# A nanobody interface on a Corynebacterium phosphoribosyltransferase domain protein

The target is a phosphoribosyltransferase domain-containing protein from Corynebacterium, and the sequence may cover just one of its domains. The site combines a largely hydrophobic helix face with neighbouring strand and loop residues. Nothing here comes from a binding experiment: every structure and outcome is computed.

Target sequence: MHDPRVAPVAVIPAPTRRASARQREGDVVARMAHEAVAVWPNARVFSVSWLDDRAPDSVGLNKHQRRLNVARHLRIDPVTVLAVRQYVRPEGSVVIIDDVCTTGATVGQLSLALRGQGVHVAAVLTLAGV

Starting nanobody (VHH): QVQLAESGGGLVQAGGSLRLSCAASGRDFDILAMGWFRQAPGKERDFVAGILWSSGRTYYADSVKGRFTITRDNYKNTLYLQMDSLKPEDTAVYYCKGYDGSQSDPRAAHVWGQGTLVTVSS

A model of the two together, with the target as the first chain:
């Protein structure tokens, strides 16, 4: 009897704004990703992105303005993206986790950036914020 | 656990060459990928070149393709960047970065060197 093998899964948390990190620490989405992979065989968290310090608050922005804001300020670490590609080869999957999906702007721009570097995102998991 | 140390920076005239090295040291590390970034004054840190450690497959920013070559030596755990046909625009602090797959916490997996300055004079 063989245990079922599970293909590798790279779990990429969507970045959070630095204003939240200033007060304490915590990238809540990254912590949620860590909790999820703790019970998920062959899953690992890869933090590949951040929003730079000049990202303005998205309060009051419409969907298009939020997308432009994220596109301007989203940063990706290509070496960490290469590590993701190595980890999931040949049969693994890449999943994005985010705790808020009001417009999908951050996840959308992250997915586009990853695709531009040869990474296909198989799914986006959005969790209700608490 | 892994530490990265760059060397080989300096002053060079336009058209010249430099070779940067990045030595990885420490215990029980497992490099998945490494690469070079650079940061010019007043600018953000930009990707230059990367390499998948096990396969040796390489990737380059468009601005350096054909002029820069990234290589590695698995025996010495050392990453290299050969920089030819240097231009004043290549002036920057060059940083080595690695991703250590032995670290389950992804924040601990990101490893940076201290940087080495390259100045290209016209």
């Amino acid at each position: 009897m063989h245990d079922p093998r599970v293909a590798p899964v790279a779990v990429i948390p969507a970045p959070t704004r630095r204003a939240s990190a200033r007060q304490r620490e915590g990238d809540v989405v990254a912590r949620m990703a860590h909790e999820a992979v703790a019970v998920w065989p062959n899953a690992r968290v890869f933090s590949v992105s951040w929003l730079d310090d000049r990202a303005p608050d998205s309060v009051g922005l419409n969907k298009h303005q939020r997308r432009l804001n994220v596109a301007r300020h989203l940063r990706i670490d290509p070496v960490t993206v290469l590590a993701v590609r190595q980890y999931v080869r040949p049969e693994g999957s890449v999943v994005i986790i985010d705790d808020v999906c009001t417009t999908g702007a951050t996840v959308g721009q992250l997915s586009l950036a990853l695709r531009g570097q040869g990474v296909h995102v198989a799914a986006v998991l959005t969790l209700a914020g608490v | 656990q892994v530490q990265l140390a760059e060397s080989g920076g300096g002053l060079v005239q336009a058209g010249g060459s430099l070779r940067l090295s990045c030595a990885a040291s420490g215990r029980d590390f497992d490099i998945l990928a490494m690469g070079w970034f650079r940061q010019a004054p007043g600018k953000e840190r930009d990707f230059v070149a990367g390499i998948l450690w096990s396969s040796g497959r390489t990737y380059y920013a468009d601005s350096v393709k054909g002029r820069f070559t990234i290589t590695r030596d698995n025996y010495k755990n050392t990453l290299y960047l050969q920089m030819d046909s240097l231009k004043p625009e290549d002036t920057a602090v060059y940083y080595c970065k690695g991703y250590d797959g032995s670290q389950s916490d992804p924040r601990a997996a990101h490893v940076w060197g201290q940087g080495t300055l390259v100045t290209v004079s016209s």

Numbering is sequential along each chain, not by an antibody scheme. Initially, binder F37 and F47 cover target P78 and V79, while binder L32, A33, L52 and Y59 gather around target L82 and A83. In CDR3, K97 forms a salt bridge with target D77, and the loop continues toward target R44, V45 and F46.

Each step makes substitutions in the binder and is compared with the template, meaning the best design so far.

## CDR1 and CDR2 against the helix

Step 1 is G35Y, and predicted binding is far weaker. The CDR1 glycine only grazes target V79, and with tyrosine there, no reliable pose emerges. Since glycine has no side chain, the likely reading is that this spot lacks room for a large one.

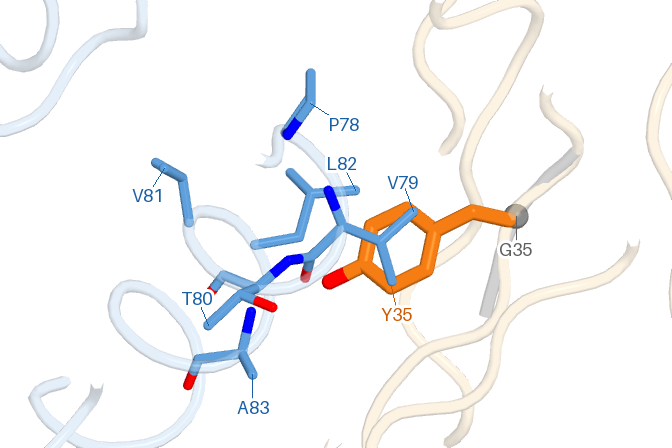
G35Y overlaid on the template pose near target V79, L82 and A83, with the old side chain gray, the new one orange and target residues blue. These views use one predicted model apiece and draw its polar contacts as dashes; the text follows the consensus of the predictions, so the two can differ.

Step 2, L52S, scores far below the template. The CDR2 leucine rests against target L82, whereas the serine variant has no dependable placement. A small polar side chain probably leaves that hydrophobic target residue poorly covered.

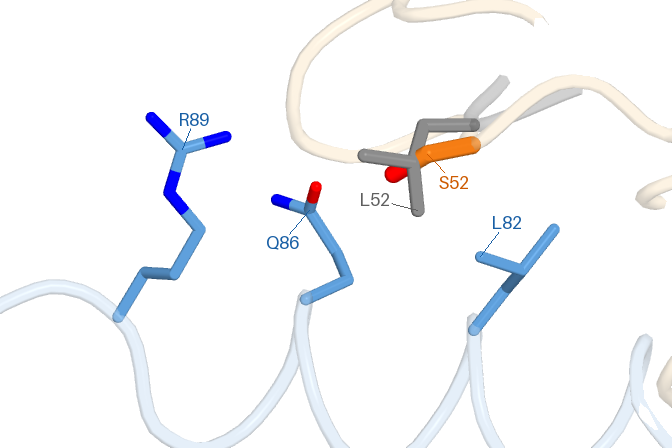
L52S overlaid on the template pose, with target L82, Q86 and R89.

## CDR3 around target F46 and T80

In step 3, Y99L+H110Q underperforms badly in silico. Binder Y99 lies against target F46, T80 and A83, and binder H110 both touches and hydrogen-bonds to T80. The variant's pose is uncertain, and this pair alone cannot show which substitution is responsible.

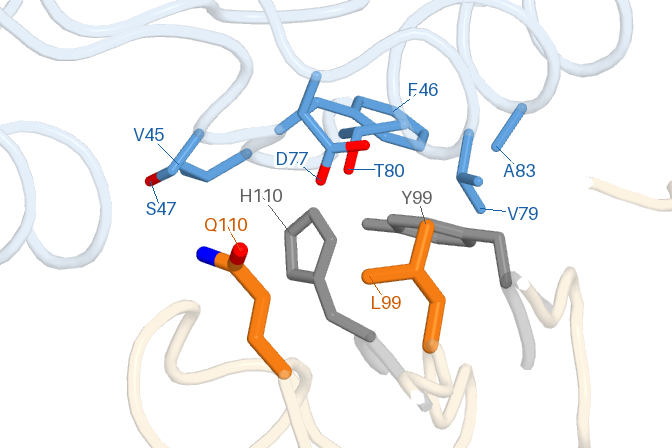
Y99L+H110Q beside target F46, S47, T80 and A83.

Step 4 takes Y99L by itself, which is also expected to reduce affinity sharply. Again the complex cannot be placed with confidence, so this substitution is enough to do the damage. Leucine is hydrophobic, but it may lack the reach and flat face needed to span target F46 and the helix.

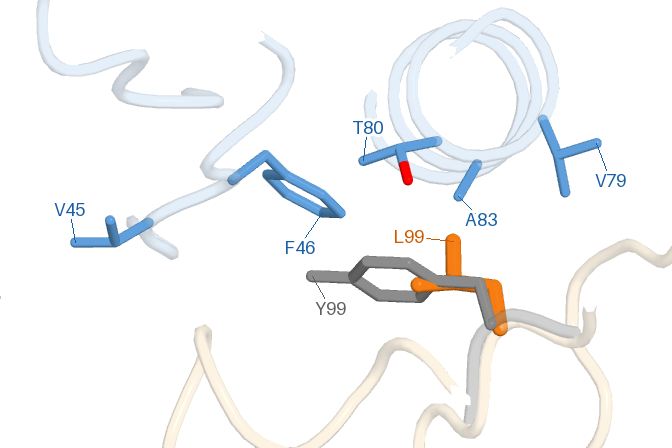
Y99L overlaid on the template pose, with target F46, T80 and A83.

With Y99W+D105E in step 5, predicted binding is weaker, and no trustworthy pose results. Tryptophan keeps an aromatic surface but may be too broad for the tyrosine's place. Binder D105 only brushes target H34, though the effect of lengthening it cannot be separated out.

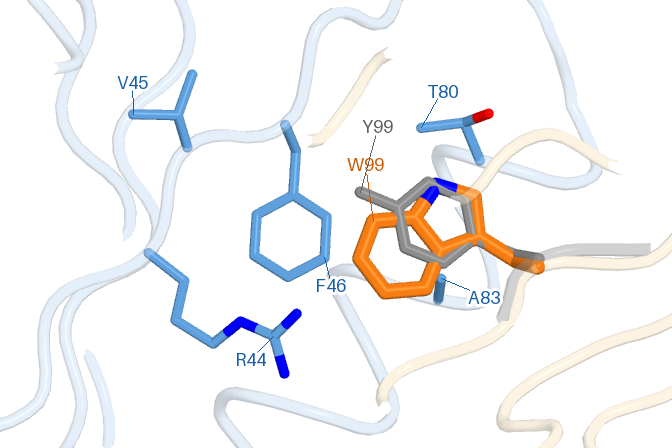
Y99W near target F46, T80 and A83.

## Contacts along the helix and strand

Step 6, L52F, scores below the template. The leucine's contact with target L82 gives way to an unresolved binding mode. Taken with the serine result, this suggests that position 52 needs a particular size and shape as well as hydrophobicity.

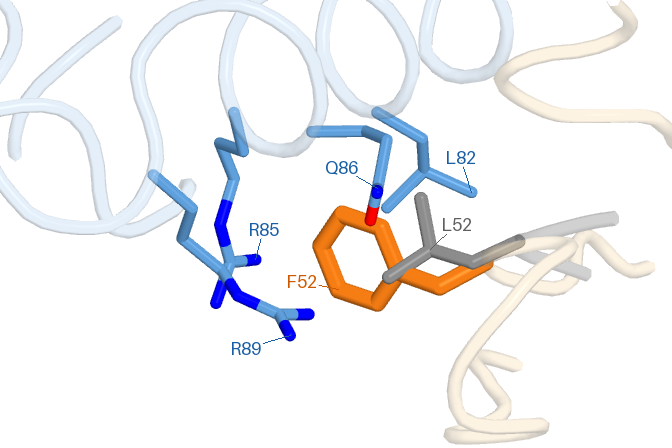
L52F with target L82, R85, Q86 and R89.

For H110W, step 7, the expectation is a large loss of affinity. Histidine offers target T80 a hydrogen bond from a compact ring, while the tryptophan variant yields no credible pose. The larger indole may crowd this polar corner.

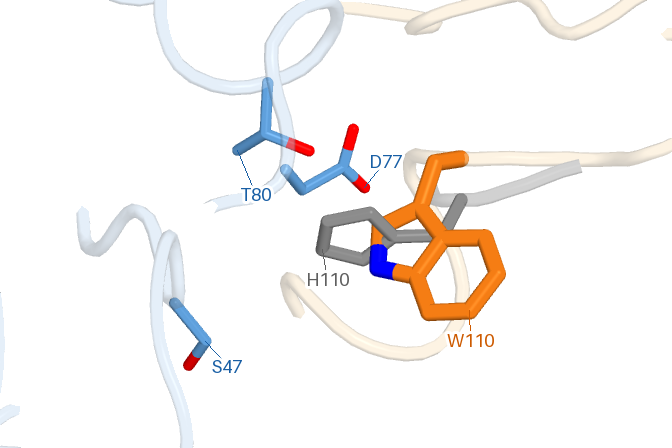
H110W with target S47, D77 and T80.

Step 8 introduces G101P, which falls far below the template in silico and leaves the pose in doubt. Binder G101 hydrogen-bonds to target R44 through its backbone. Proline restricts backbone angles and has no amide hydrogen, so it plausibly disrupts the loop shape behind that contact.

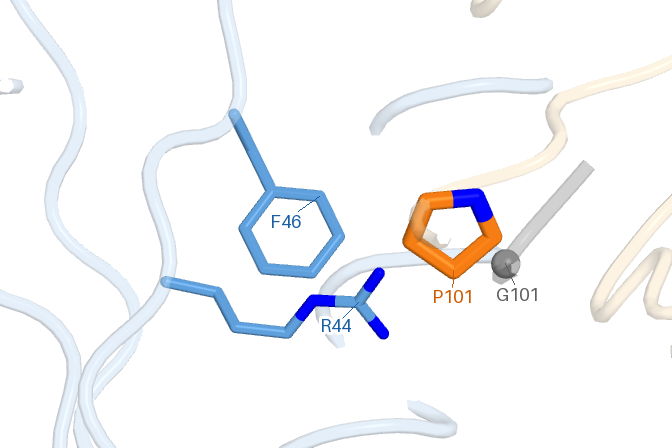
G101P overlaid on the template pose, with target R44 and F46.

Step 9 combines G35K+Y99F, and predicted binding is much weaker, with no settled pose. Lysine brings length and charge close to target V79, while phenylalanine removes the hydroxyl from the ring that meets target F46. Crowding at position 35 would fit step 1, but Y99F is never tested alone, so the hydroxyl's value stays unknown.

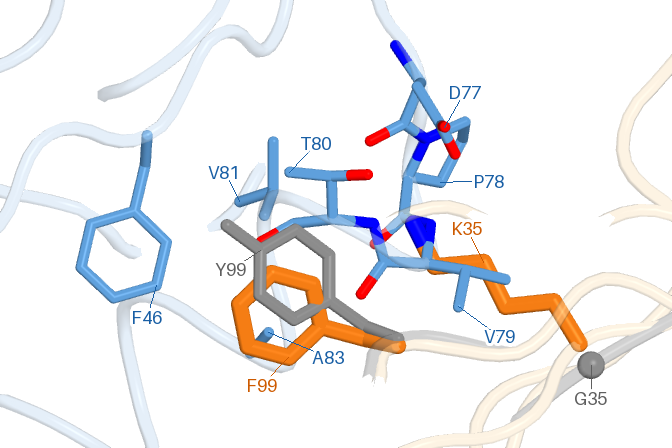
G35K+Y99F overlaid on the template pose, with target F46, V79, T80 and A83.

## Target V45, Q86 and the surface between

S54G+P106Q, step 10, scores about level with the template, which stays in place. Glycine gives up the serine's hydrogen bond to target Q86. Glutamine loses the proline's contact with target H34, but still touches target V45 and adds a hydrogen bond to its backbone. The gains and losses may cancel, or each may matter little.

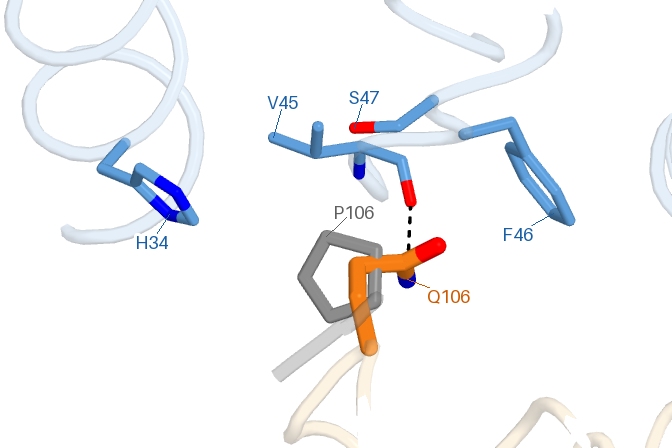
P106Q with target H34, V45 and F46.

Step 11 is L52I, and it outperforms the template by a wide margin in silico. Leucine packs against target L82, while isoleucine reaches both L82 and Q86. The two side chains are isomers, so the benefit probably comes from shape: branching closer to the backbone seems to suit this helix face. L52I is carried forward into the new template.

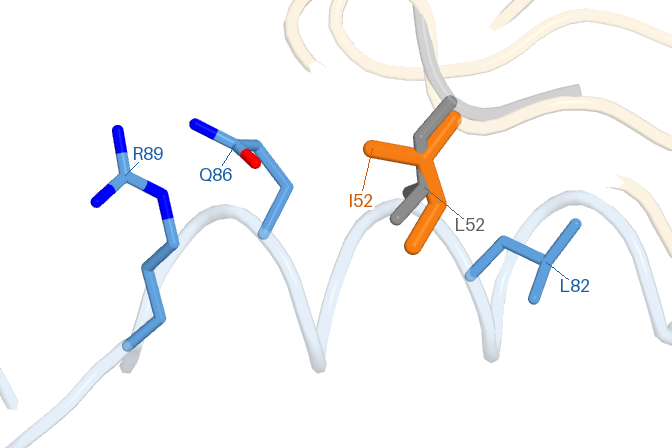
L52I with target L82, Q86 and R89.

In step 12, Y99D is expected to reduce affinity. Aspartate hydrogen-bonds to target T80 and still touches T80 and A83, but no longer contacts F46. Elsewhere, binder I52 loses target L82 and binder P106 loses target V45. The tyrosine therefore appears to help seat the wider interface, which one new polar bond does not replace.

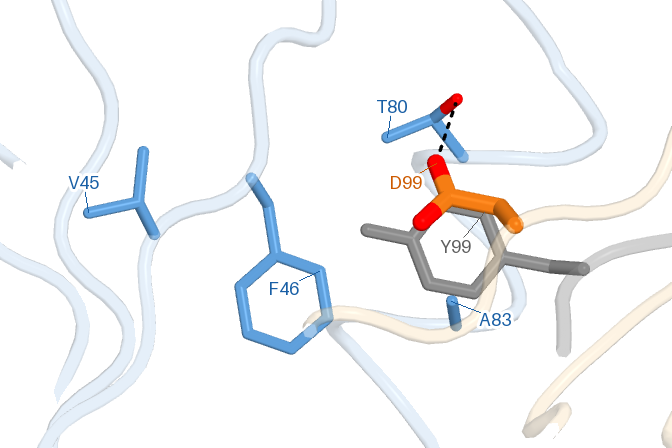
Y99D with target V45, F46, T80 and A83.

Step 13, D30S+I52F, scores far below the template and has no convincing pose. Binder D30 makes no lasting target contact, whereas I52 sits against target L82 and Q86. Phenylalanine is the likelier cause, given step 6, although D30S may contribute.

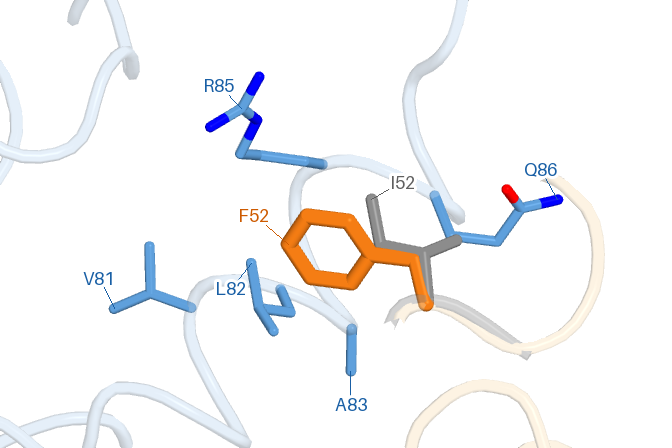
I52F overlaid on the template pose, with target L82, R85 and Q86.

## CDR3 near target H34 and S47

Step 14 brings R107Y+H110Q, and predicted binding is stronger. Binder R107 has no persistent contact, but tyrosine lies against target Q23, R24, D27 and S47 and hydrogen-bonds to D27 and S47. A ring with a hydroxyl suits such a polar patch, and removing a positive charge near target R24 may also help.

In the template, binder H110 by now also bonds to the backbone of target S47. Glutamine keeps that bond while dropping the contacts with target T80. The tyrosine looks like the main contributor, but neither substitution is isolated. Both join the template.

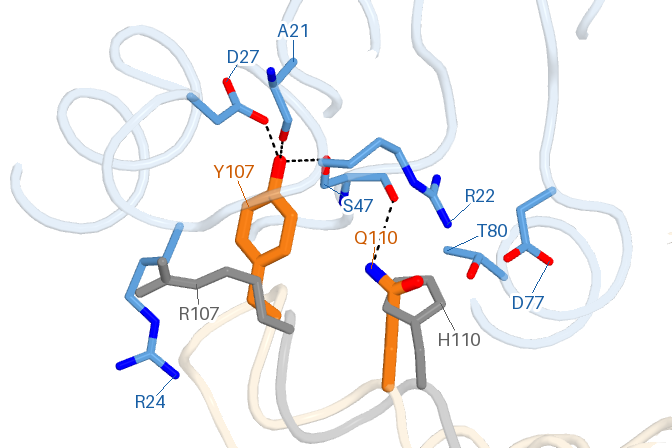
R107Y+H110Q with target R24, D27, S47 and T80.

S104R+Y107D, step 15, leaves predicted binding about unchanged, and the template is kept. Aspartate holds none of the tyrosine's contacts. Binder S104 only skims target H34, R44 and V45, while arginine hydrogen-bonds to the backbone of target A43 but puts its charge near the similarly charged R44. These contacts do not readily explain a tie, which cautions against calling Y107 indispensable.

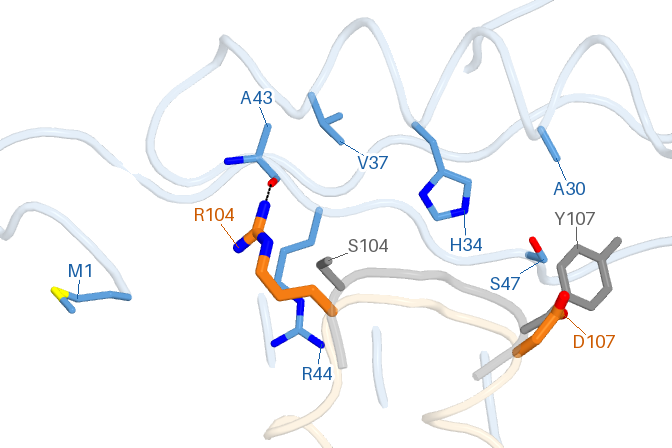
S104R+Y107D with target H34, A43, R44 and S47.

In step 16, D105L+Y107F underperforms heavily in silico. Leucine, like the aspartate before it, makes only glancing contact with target H34. Phenylalanine retains none of the tyrosine's interactions, suggesting that the hydroxyl anchors the ring at target D27 and S47. However, step 15 loses those contacts without a penalty, so D105L or the combination may account for much of the drop.

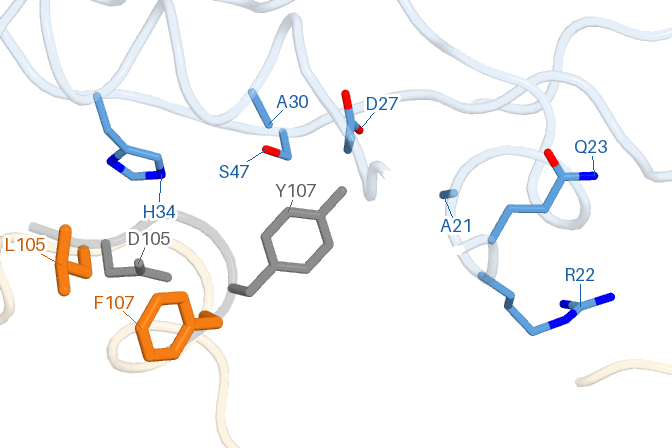
D105L+Y107F with target Q23, D27, H34 and S47.

## The whole interface

The best design is the template from step 14, carrying L52I+R107Y+H110Q. It scores far above the starting nanobody, and its interface is predicted with confidence.

Final sequence: QVQLAESGGGLVQAGGSLRLSCAASGRDFDILAMGWFRQAPGKERDFVAGIIWSSGRTYYADSVKGRFTITRDNYKNTLYLQMDSLKPEDTAVYYCKGYDGSQSDPYAAQVWGQGTLVTVSS

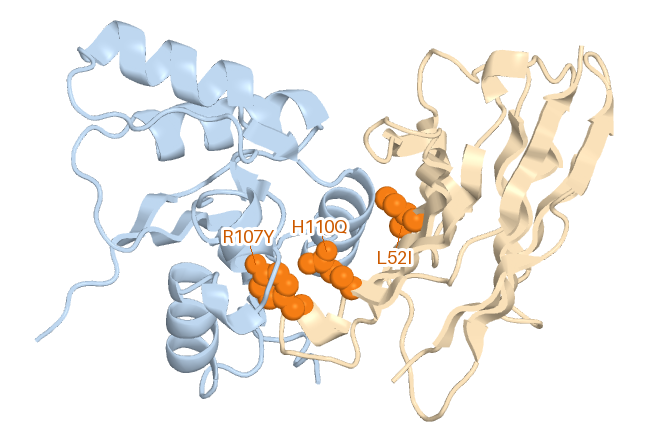
The final complex, with the target pale blue, the binder pale orange and the side chains that differ from the start as orange spheres.

The predictions favor close hydrophobic coverage of the target helix. Binder F37 and F47 cover target P78 and V79, and binder L32, A33 and Y59 pack around target L82 and A83, though none of these is varied. The clearest preference is at binder position 52, where isoleucine against target L82 and Q86 is favored over leucine, serine and phenylalanine. Position 99 does best as tyrosine, spanning target F46, T80 and A83.

Around that core, the models favor polar partners: binder K97 for target D77, the G101 backbone for target R44, and Y107 with Q110 for target D27 and S47. That last pair is supported only in combination. Binder positions 54, 104 and 106 seem more tolerant, also judging from paired substitutions.

The predictions argue against large side chains at binder position 35, serine or phenylalanine at 52, leucine or aspartate at 99, proline at 101 and tryptophan at 110. Overall, they favor side chains that fit the helix closely, with hydrogen bonds at the edge of the site.